A minibinder for a surface-adhesin protein E-like domain

The target was a surface-adhesin protein E-like domain-containing protein from a Betaproteobacteria bacterium.

Target sequence: MRKLILLGLFAAMPVWADWSFIAKTEAFNLYGEANTKRKTGNTVRLWSMADYNAVQSIRLPPPLLWTNYQSMRELKEFDCATRQHRSVKTLLFAGRLAKGEPLYGFESAGAFAPVAAAPLDEAQFQYACK

Starting binder sequence: MPDAIDIFIRMARQVGQEMSEDYMKEWFLDMAREAKSDDASDDDRRMYRALKEMLKARFGDDVDDFIREVENQ

Co-folded model of the target and the binder:
Amino acid sequence: MRKLILLGLFAAMPVWADWSFIAKTEAFNLYGEANTKRKTGNTVRLWSMADYNAVQSIRLPPPLLWTNYQSMRELKEFDCATRQHRSVKTLLFAGRLAKGEPLYGFESAGAFAPVAAAPLDEAQFQYACK
Amino acid sequence: MPDAIDIFIRMARQVGQEMSEDYMKEWFLDMAREAKSDDASDDDRRMYRALKEMLKARFGDDVDDFIREVENQ
Repeated sequence: MRKLILLGLFAAMPVWADWSFIAKTEAFNLYGEANTKRKTGNTVRLWSMADYNAVQSIRLPPPLLWTNYQSMRELKEFDCATRQHRSVKTLLFAGRLAKGEPLYGFESAGAFAPVAAAPLDEAQFQYACK
Repeated sequence: MPDAIDIFIRMARQVGQEMSEDYMKEWFLDMAREAKSDDASDDDRRMYRALKEMLKARFGDDVDDFIREVENQ
């Protein structure tokens, strides 16, 4: 039972207004969660949210198996000096706009890789590092 | 770009590292069944192939006979 749970939430009201549009593709809109951005030296850690126009499907390990989602949140790290990034954590959500509890989540420990020169990747990098 | 197959590959790579061989084989059997079904999509087949390569990469020759058996059914 979570008794303390809700006290901090109303103190965080400005959080609802901190979604920043990053980019749009034919499949989803991408937003940065500005209040989650954290810089340590040249490294920026940032949550973003992809809000899909249509339901997505993924095959998860047993017993979850076939799961539908329509939004996701991703924690990424950007090395702004070397123009590299990596995925740190991913959360999948049944509905749009990452509302409610995530259906599934996983952490990644991958190595940094170059930020691609594609429009979406560039927009994310600029949002994170400027 | 975070499409479903890209998310699957990242998830399977990270989650699979923590799985026992038996559990990963269970997942592989489930994915093979789905990929063989009449309703299998291209994404189902792509996810299956990705998991197969990860199973082989992680366990090597130990799983080759298992994979061959599954695919010959």

All structures and outcomes described here were computed, and none was measured.

(1) In comparison to the starting design, the binder carrying tryptophan in place of Met11 and glutamine in place of Asp30 showed a large loss of predicted affinity. Met11 had nestled against target Leu60, Pro61, Tyr104 and Phe106, and Asp30 had formed a salt bridge with target Arg59. Excess bulk or lost charge may have been responsible, but the complex could not be modelled reliably.

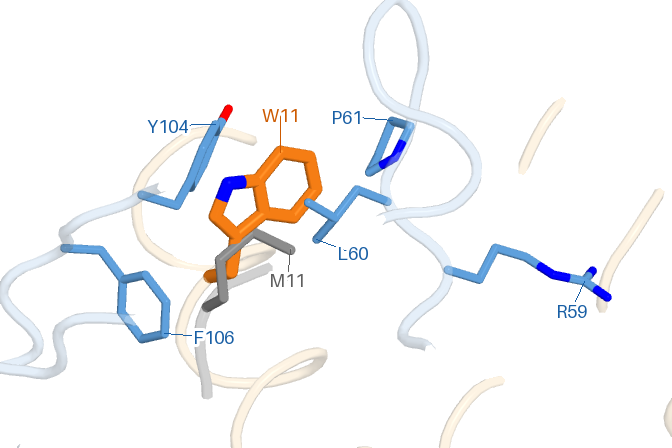
Tryptophan (orange) in place of binder Met11 (gray), with target residues including Leu60, Pro61, Tyr104 and Phe106 (blue). The close-ups each come from a single predicted structure, whose polar contacts are dashed; a bond that most other predictions lack is treated as absent in the text.

(2) All told, the variant with leucine in place of Phe8, tyrosine in place of Asp30 and aspartate in place of Glu34 was predicted to bind far more weakly than the starting design. Each original residue had touched target Arg59, the acidic ones through salt bridges. Disturbing that arginine's partners was a plausible cause, although no dependable binding geometry emerged.

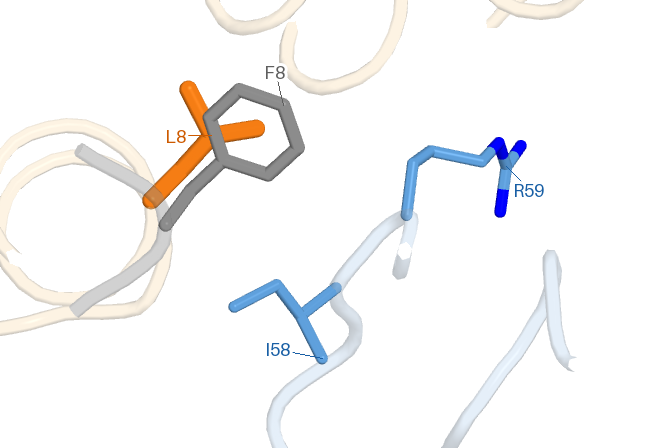
Leucine in place of binder Phe8, beside target Ile58 and Arg59.

(3) Tyrosine in place of Pro2 with glutamate in place of Gln14, compared with the starting design, was predicted to enhance affinity, and this variant became the current lead. Tyr2, in the binder's opening loop, kept proline's contacts with target Phe28, Tyr52 and Met72. It also reached target Leu30, Ala50 and Leu120 and hydrogen-bonded to Glu74 and Gln124, as suits a ring with a polar tip. Glu14 merely preserved contacts with target Ser108 and Ala109, which suggested, without proving, a larger role for tyrosine.

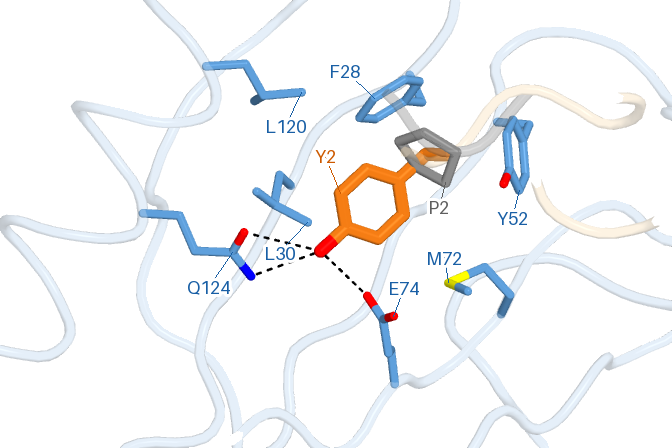
Tyrosine in place of binder Pro2, among target Phe28, Leu30, Met72, Glu74 and Gln124.

(4) In comparison to the current lead, the binder carrying phenylalanine in place of Tyr2 and proline in place of Ala4 lost predicted affinity. Phenylalanine retained most of the nonpolar packing but, lacking a hydroxyl, gave up the hydrogen bonds to target Glu74 and Gln124. Pro4 rested against target Gln56 and may also have perturbed the binder's first helix.

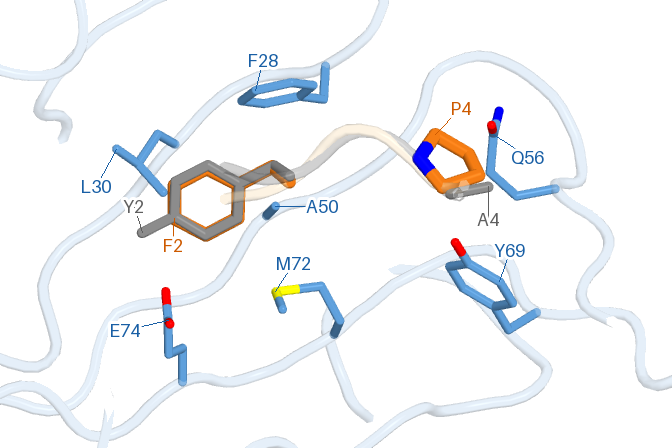
Phenylalanine in place of binder Tyr2 and proline in place of Ala4, with target Phe28, Gln56 and Glu74.

(5) The variant with tryptophan in place of Met11 and valine in place of Asp30 was predicted to bind far more weakly than the current lead. Trp11 kept target Pro61, Tyr104 and Phe106 but lost Leu60, perhaps because a rigid ring fitted less well than flexible methionine. Val30 touched target Leu65 as aspartate had, although its branching is generally unfavorable in helices.

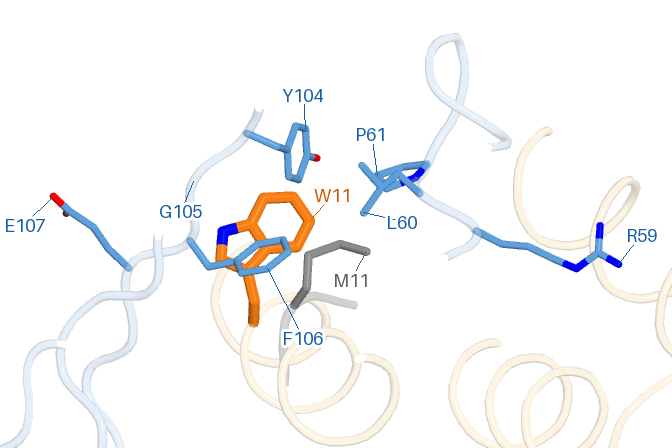
Tryptophan in place of binder Met11, near target Leu60, Pro61, Tyr104 and Phe106.

(6) Tyrosine in place of Phe8 with lysine in place of Glu34 was predicted to reduce affinity relative to the current lead. Tyr8 still met target Ile58, but neighboring binder Ile7 lost target Ile58 and Phe106. The charge reversal at position 34 exchanged a salt bridge to target Arg59 for contact with Trp66. Looser packing or repulsion from the arginine could have contributed.

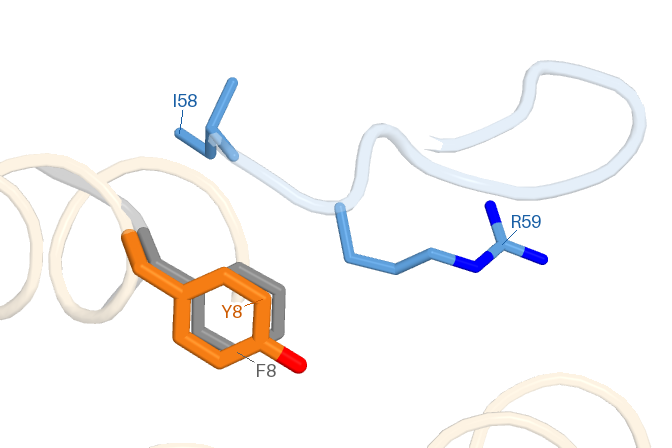
Tyrosine in place of binder Phe8, beside target Ile58 and Arg59.

(7) Against the current lead, the binder carrying valine in place of Tyr2 and leucine in place of Trp27 showed a large loss of computed affinity. Val2 only grazed target Phe28, vacating tyrosine's pocket. Leu27, in the second helix, met target Arg59 instead of the Leu60–Pro62 loop. The binder also shifted on the target, consistent with the removal of aromatic anchors.

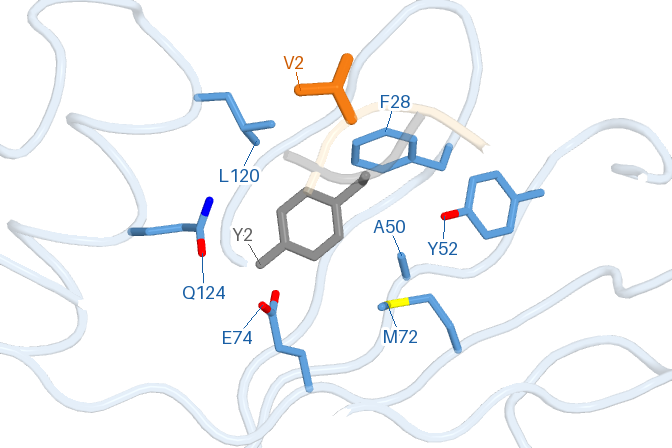
Valine in place of binder Tyr2, with target Phe28, Tyr52, Met72 and Glu74.

(8) All told, the variant with arginine in place of Tyr2 and lysine in place of Glu14 was expected to bind more weakly than the current lead. Arg2 gained a salt bridge to target Glu74, but lost target Leu30, Ala50 and Leu120 and approached the like-charged Lys76. Lys14 traded target Ser108 and the hydrogen bond to Ala109 for contact with Glu107. These costs apparently outweighed the new ion pair.

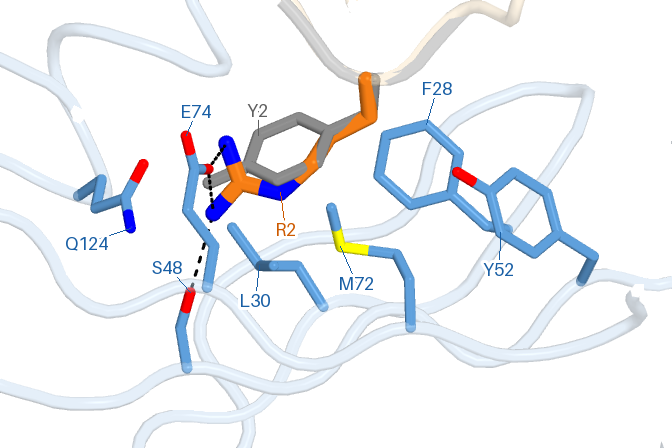
Arginine in place of binder Tyr2, among target Phe28, Ser48, Glu74 and Gln124.

(9) Leucine in place of Ala4 with glutamine in place of Glu34 was predicted to enhance affinity over the current lead, and both substitutions were carried forward. Leucine packed against target Ser57, Ile58 and Tyr69, which alanine had scarcely reached, presumably burying more nonpolar surface. Gln34 lay against target Trp66, and the former salt bridge to Arg59 appeared dispensable in this combination.

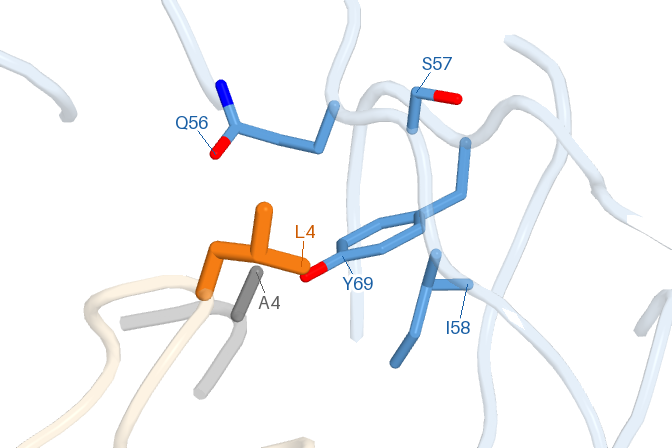
Leucine in place of binder Ala4, beside target Gln56, Ser57, Ile58 and Tyr69.

(10) In comparison to the current lead, the binder carrying lysine in place of Gln17, phenylalanine in place of Trp27 and glycine in place of Arg46 gained predicted affinity and became the new lead. Phe27 kept target Pro61 and Pro62, whose rings make good partners for an aromatic face, and exchanged Leu60 for Arg59. Binder Ile7 regained target Ile58 and Leu92. Lys17 only brushed target Ala109 and Gly46 made no lasting contact, but the individual contributions remained unresolved.

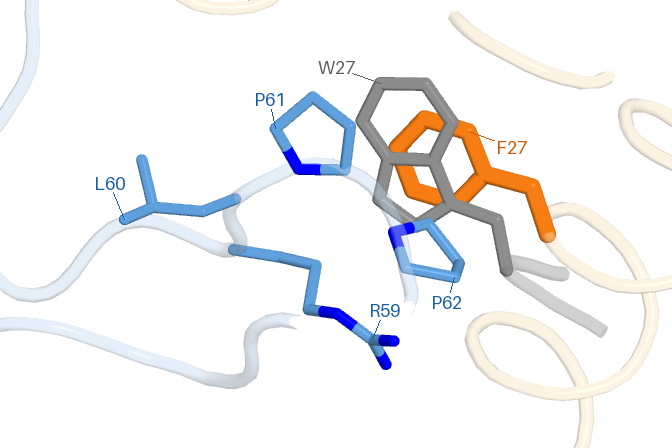
Phenylalanine in place of binder Trp27, with target Arg59, Leu60, Pro61 and Pro62.

(11) The variant with alanine in place of Leu4 and glutamate in place of Ala57 was predicted to bind far more weakly than the current lead. Alanine surrendered most of the packing along target Gln56–Ile58, and binder Arg10 lost hydrogen bonds to target Ser87 and Thr90. Binder Glu57, in the third helix, had no steady target partner, so any effect it had was probably indirect.

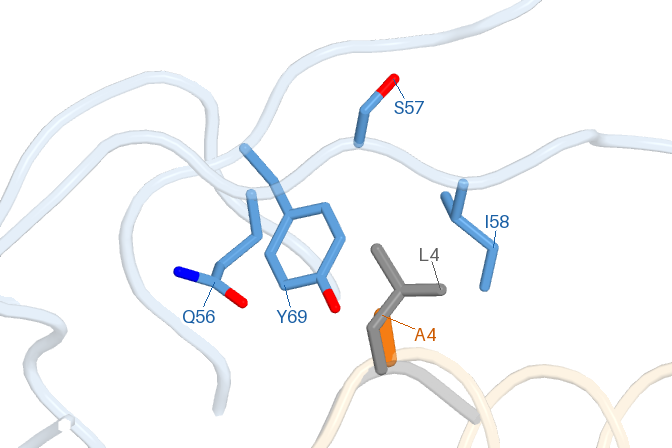
Alanine in place of binder Leu4, beside target Gln56, Ser57, Ile58 and Tyr69.

(12) Alanine in place of Leu4 with serine in place of Asp38, compared with the current lead, was predicted to reduce affinity. Alanine again barely reached target Ser57 and Ile58, while binder loop position 38 stayed outside the interface. The repeated loss with a different accompanying substitution strengthened the case for leucine's longer side chain.

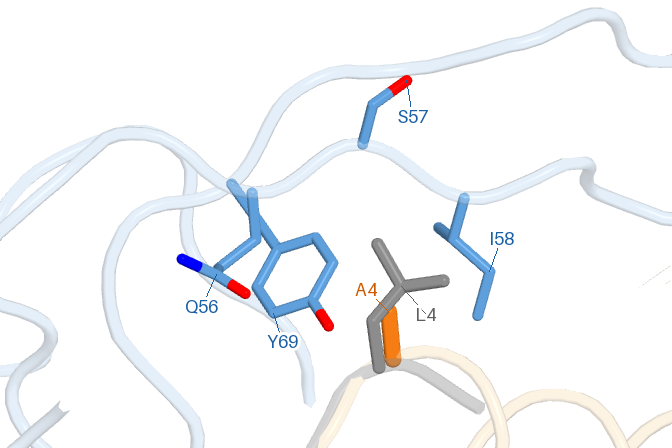
Alanine in place of binder Leu4, near target Gln56–Ile58 and Tyr69.

(13) Relative to the current lead, the binder carrying serine in place of Tyr23 and asparagine in place of Phe27 showed a large loss of predicted affinity. Serine reproduced neither tyrosine's packing against target Pro62 nor its hydrogen bond to that residue's backbone. Asn27 left target Arg59, Pro61 and Pro62 for Leu64. Small polar groups seemed poorly suited to covering this proline-rich loop.

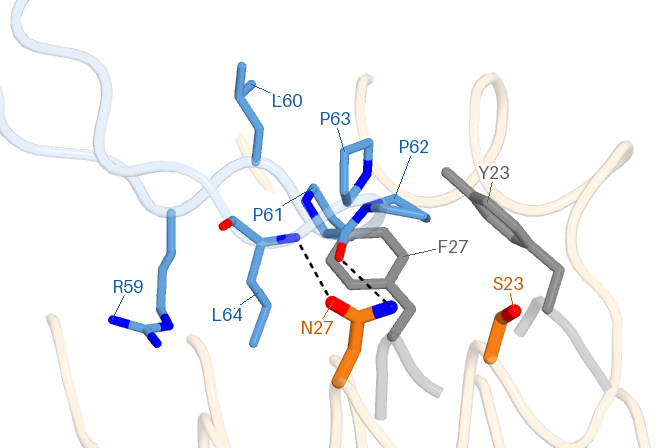
Serine in place of binder Tyr23 and asparagine in place of Phe27, along target Arg59–Leu64.

(14) All told, the variant with proline in place of Phe27 and histidine in place of Asp44 was computed to bind more weakly than the current lead. Pro27 retained only target Pro62 and, lacking a backbone amide hydrogen, may have distorted the second helix. His44 leaned on target Trp66, to which aspartate had hydrogen-bonded. A new salt bridge between binder Glu26 and target Arg59 evidently did not compensate.

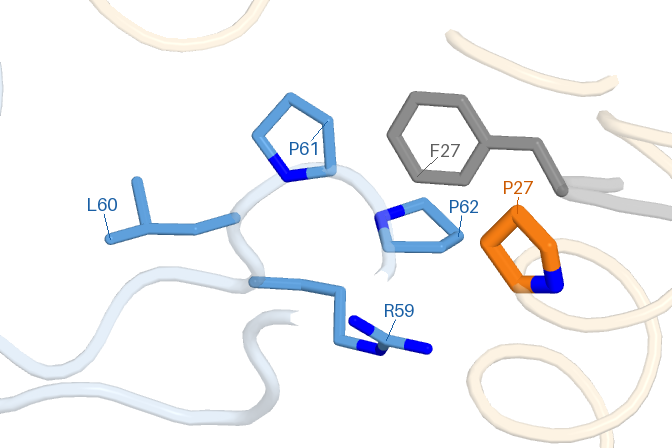
Proline in place of binder Phe27, beside target Arg59–Pro62.

(15) Valine in place of Gly16, glycine in place of Ala32 and glutamate in place of Asp39 were together predicted to reduce affinity sharply from that of the current lead. None of these positions steadily touched the target before or after, so their contacts offered no explanation. Binder Arg10 lost its hydrogen bonds to target Ser87 and Thr90, possibly through altered helix packing.

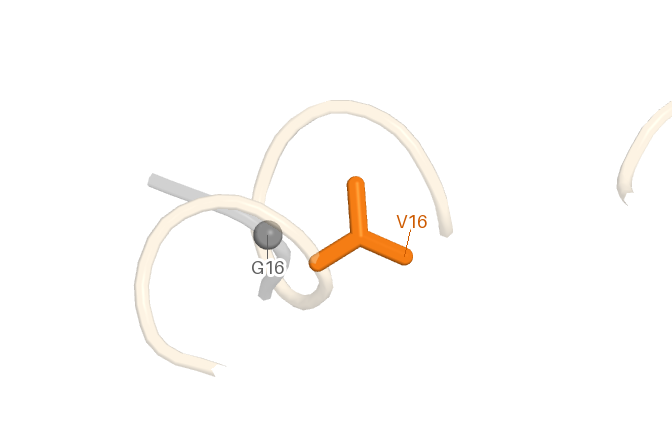
Valine in place of binder Gly16, with no target residue near enough to draw.

(16) In comparison to the current lead, the binder carrying arginine in place of Glu14 and glutamate in place of Asp30 lost predicted affinity. At position 14, packing moved from target Ser108 to Phe106, and the hydrogen bond from the backbone of Ala109 to that of Glu107. Glu30 preserved the salt bridge to target Arg59, making Arg14 the likelier, though unproven, cause.

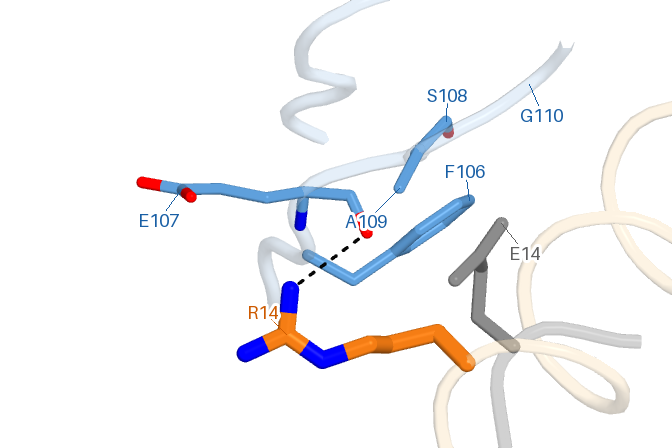
Arginine in place of binder Glu14, along target Phe106–Gly110.

Variant 10 was the best design overall, with a confidently modelled interface and far better predicted binding than the start. Its retained substitutions gave it Tyr2, Leu4, Glu14, Lys17, Phe27, Gln34 and Gly46.

Final binder sequence: MYDLIDIFIRMAREVGKEMSEDYMKEFFLDMARQAKSDDASDDDRGMYRALKEMLKARFGDDVDDFIREVENQ

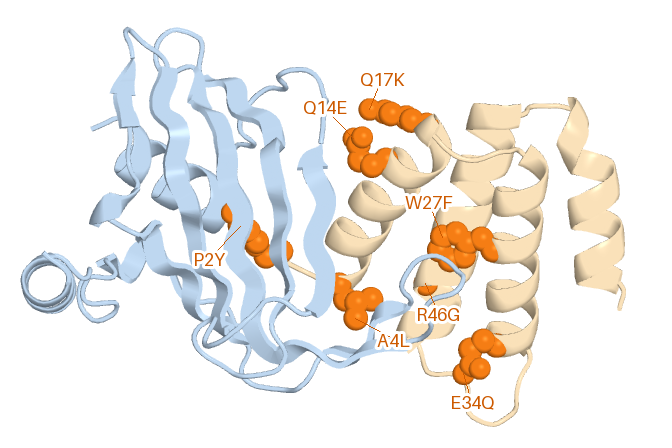
The final complex, with the target pale blue, the binder pale orange and side chains differing from the start as orange spheres.

Although substitutions were always tested in combination, the predictions favored a hydroxyl-bearing ring at binder position 2, spanning target Phe28 and Met72 and reaching Glu74 and Gln124. They favored a leucine-sized nonpolar group at position 4 against target Ile58, and binder Met11, Tyr23 and Phe27 around the target's Pro61–Pro62 loop. Binder Ile7 and Phe8 supplied further nonpolar packing. The preferred polar arrangement paired binder Arg10 with target Glu74, binder Glu14 with the backbone of target Ala109, and binder Asp30 with target Arg59, while neutral glutamine sufficed at position 34. The predictions disfavored variants that removed the binder's aromatic anchors, shortened Leu4, placed tryptophan at position 11, put proline in the contacting helices, or introduced positive charge at positions 2, 14 or 34.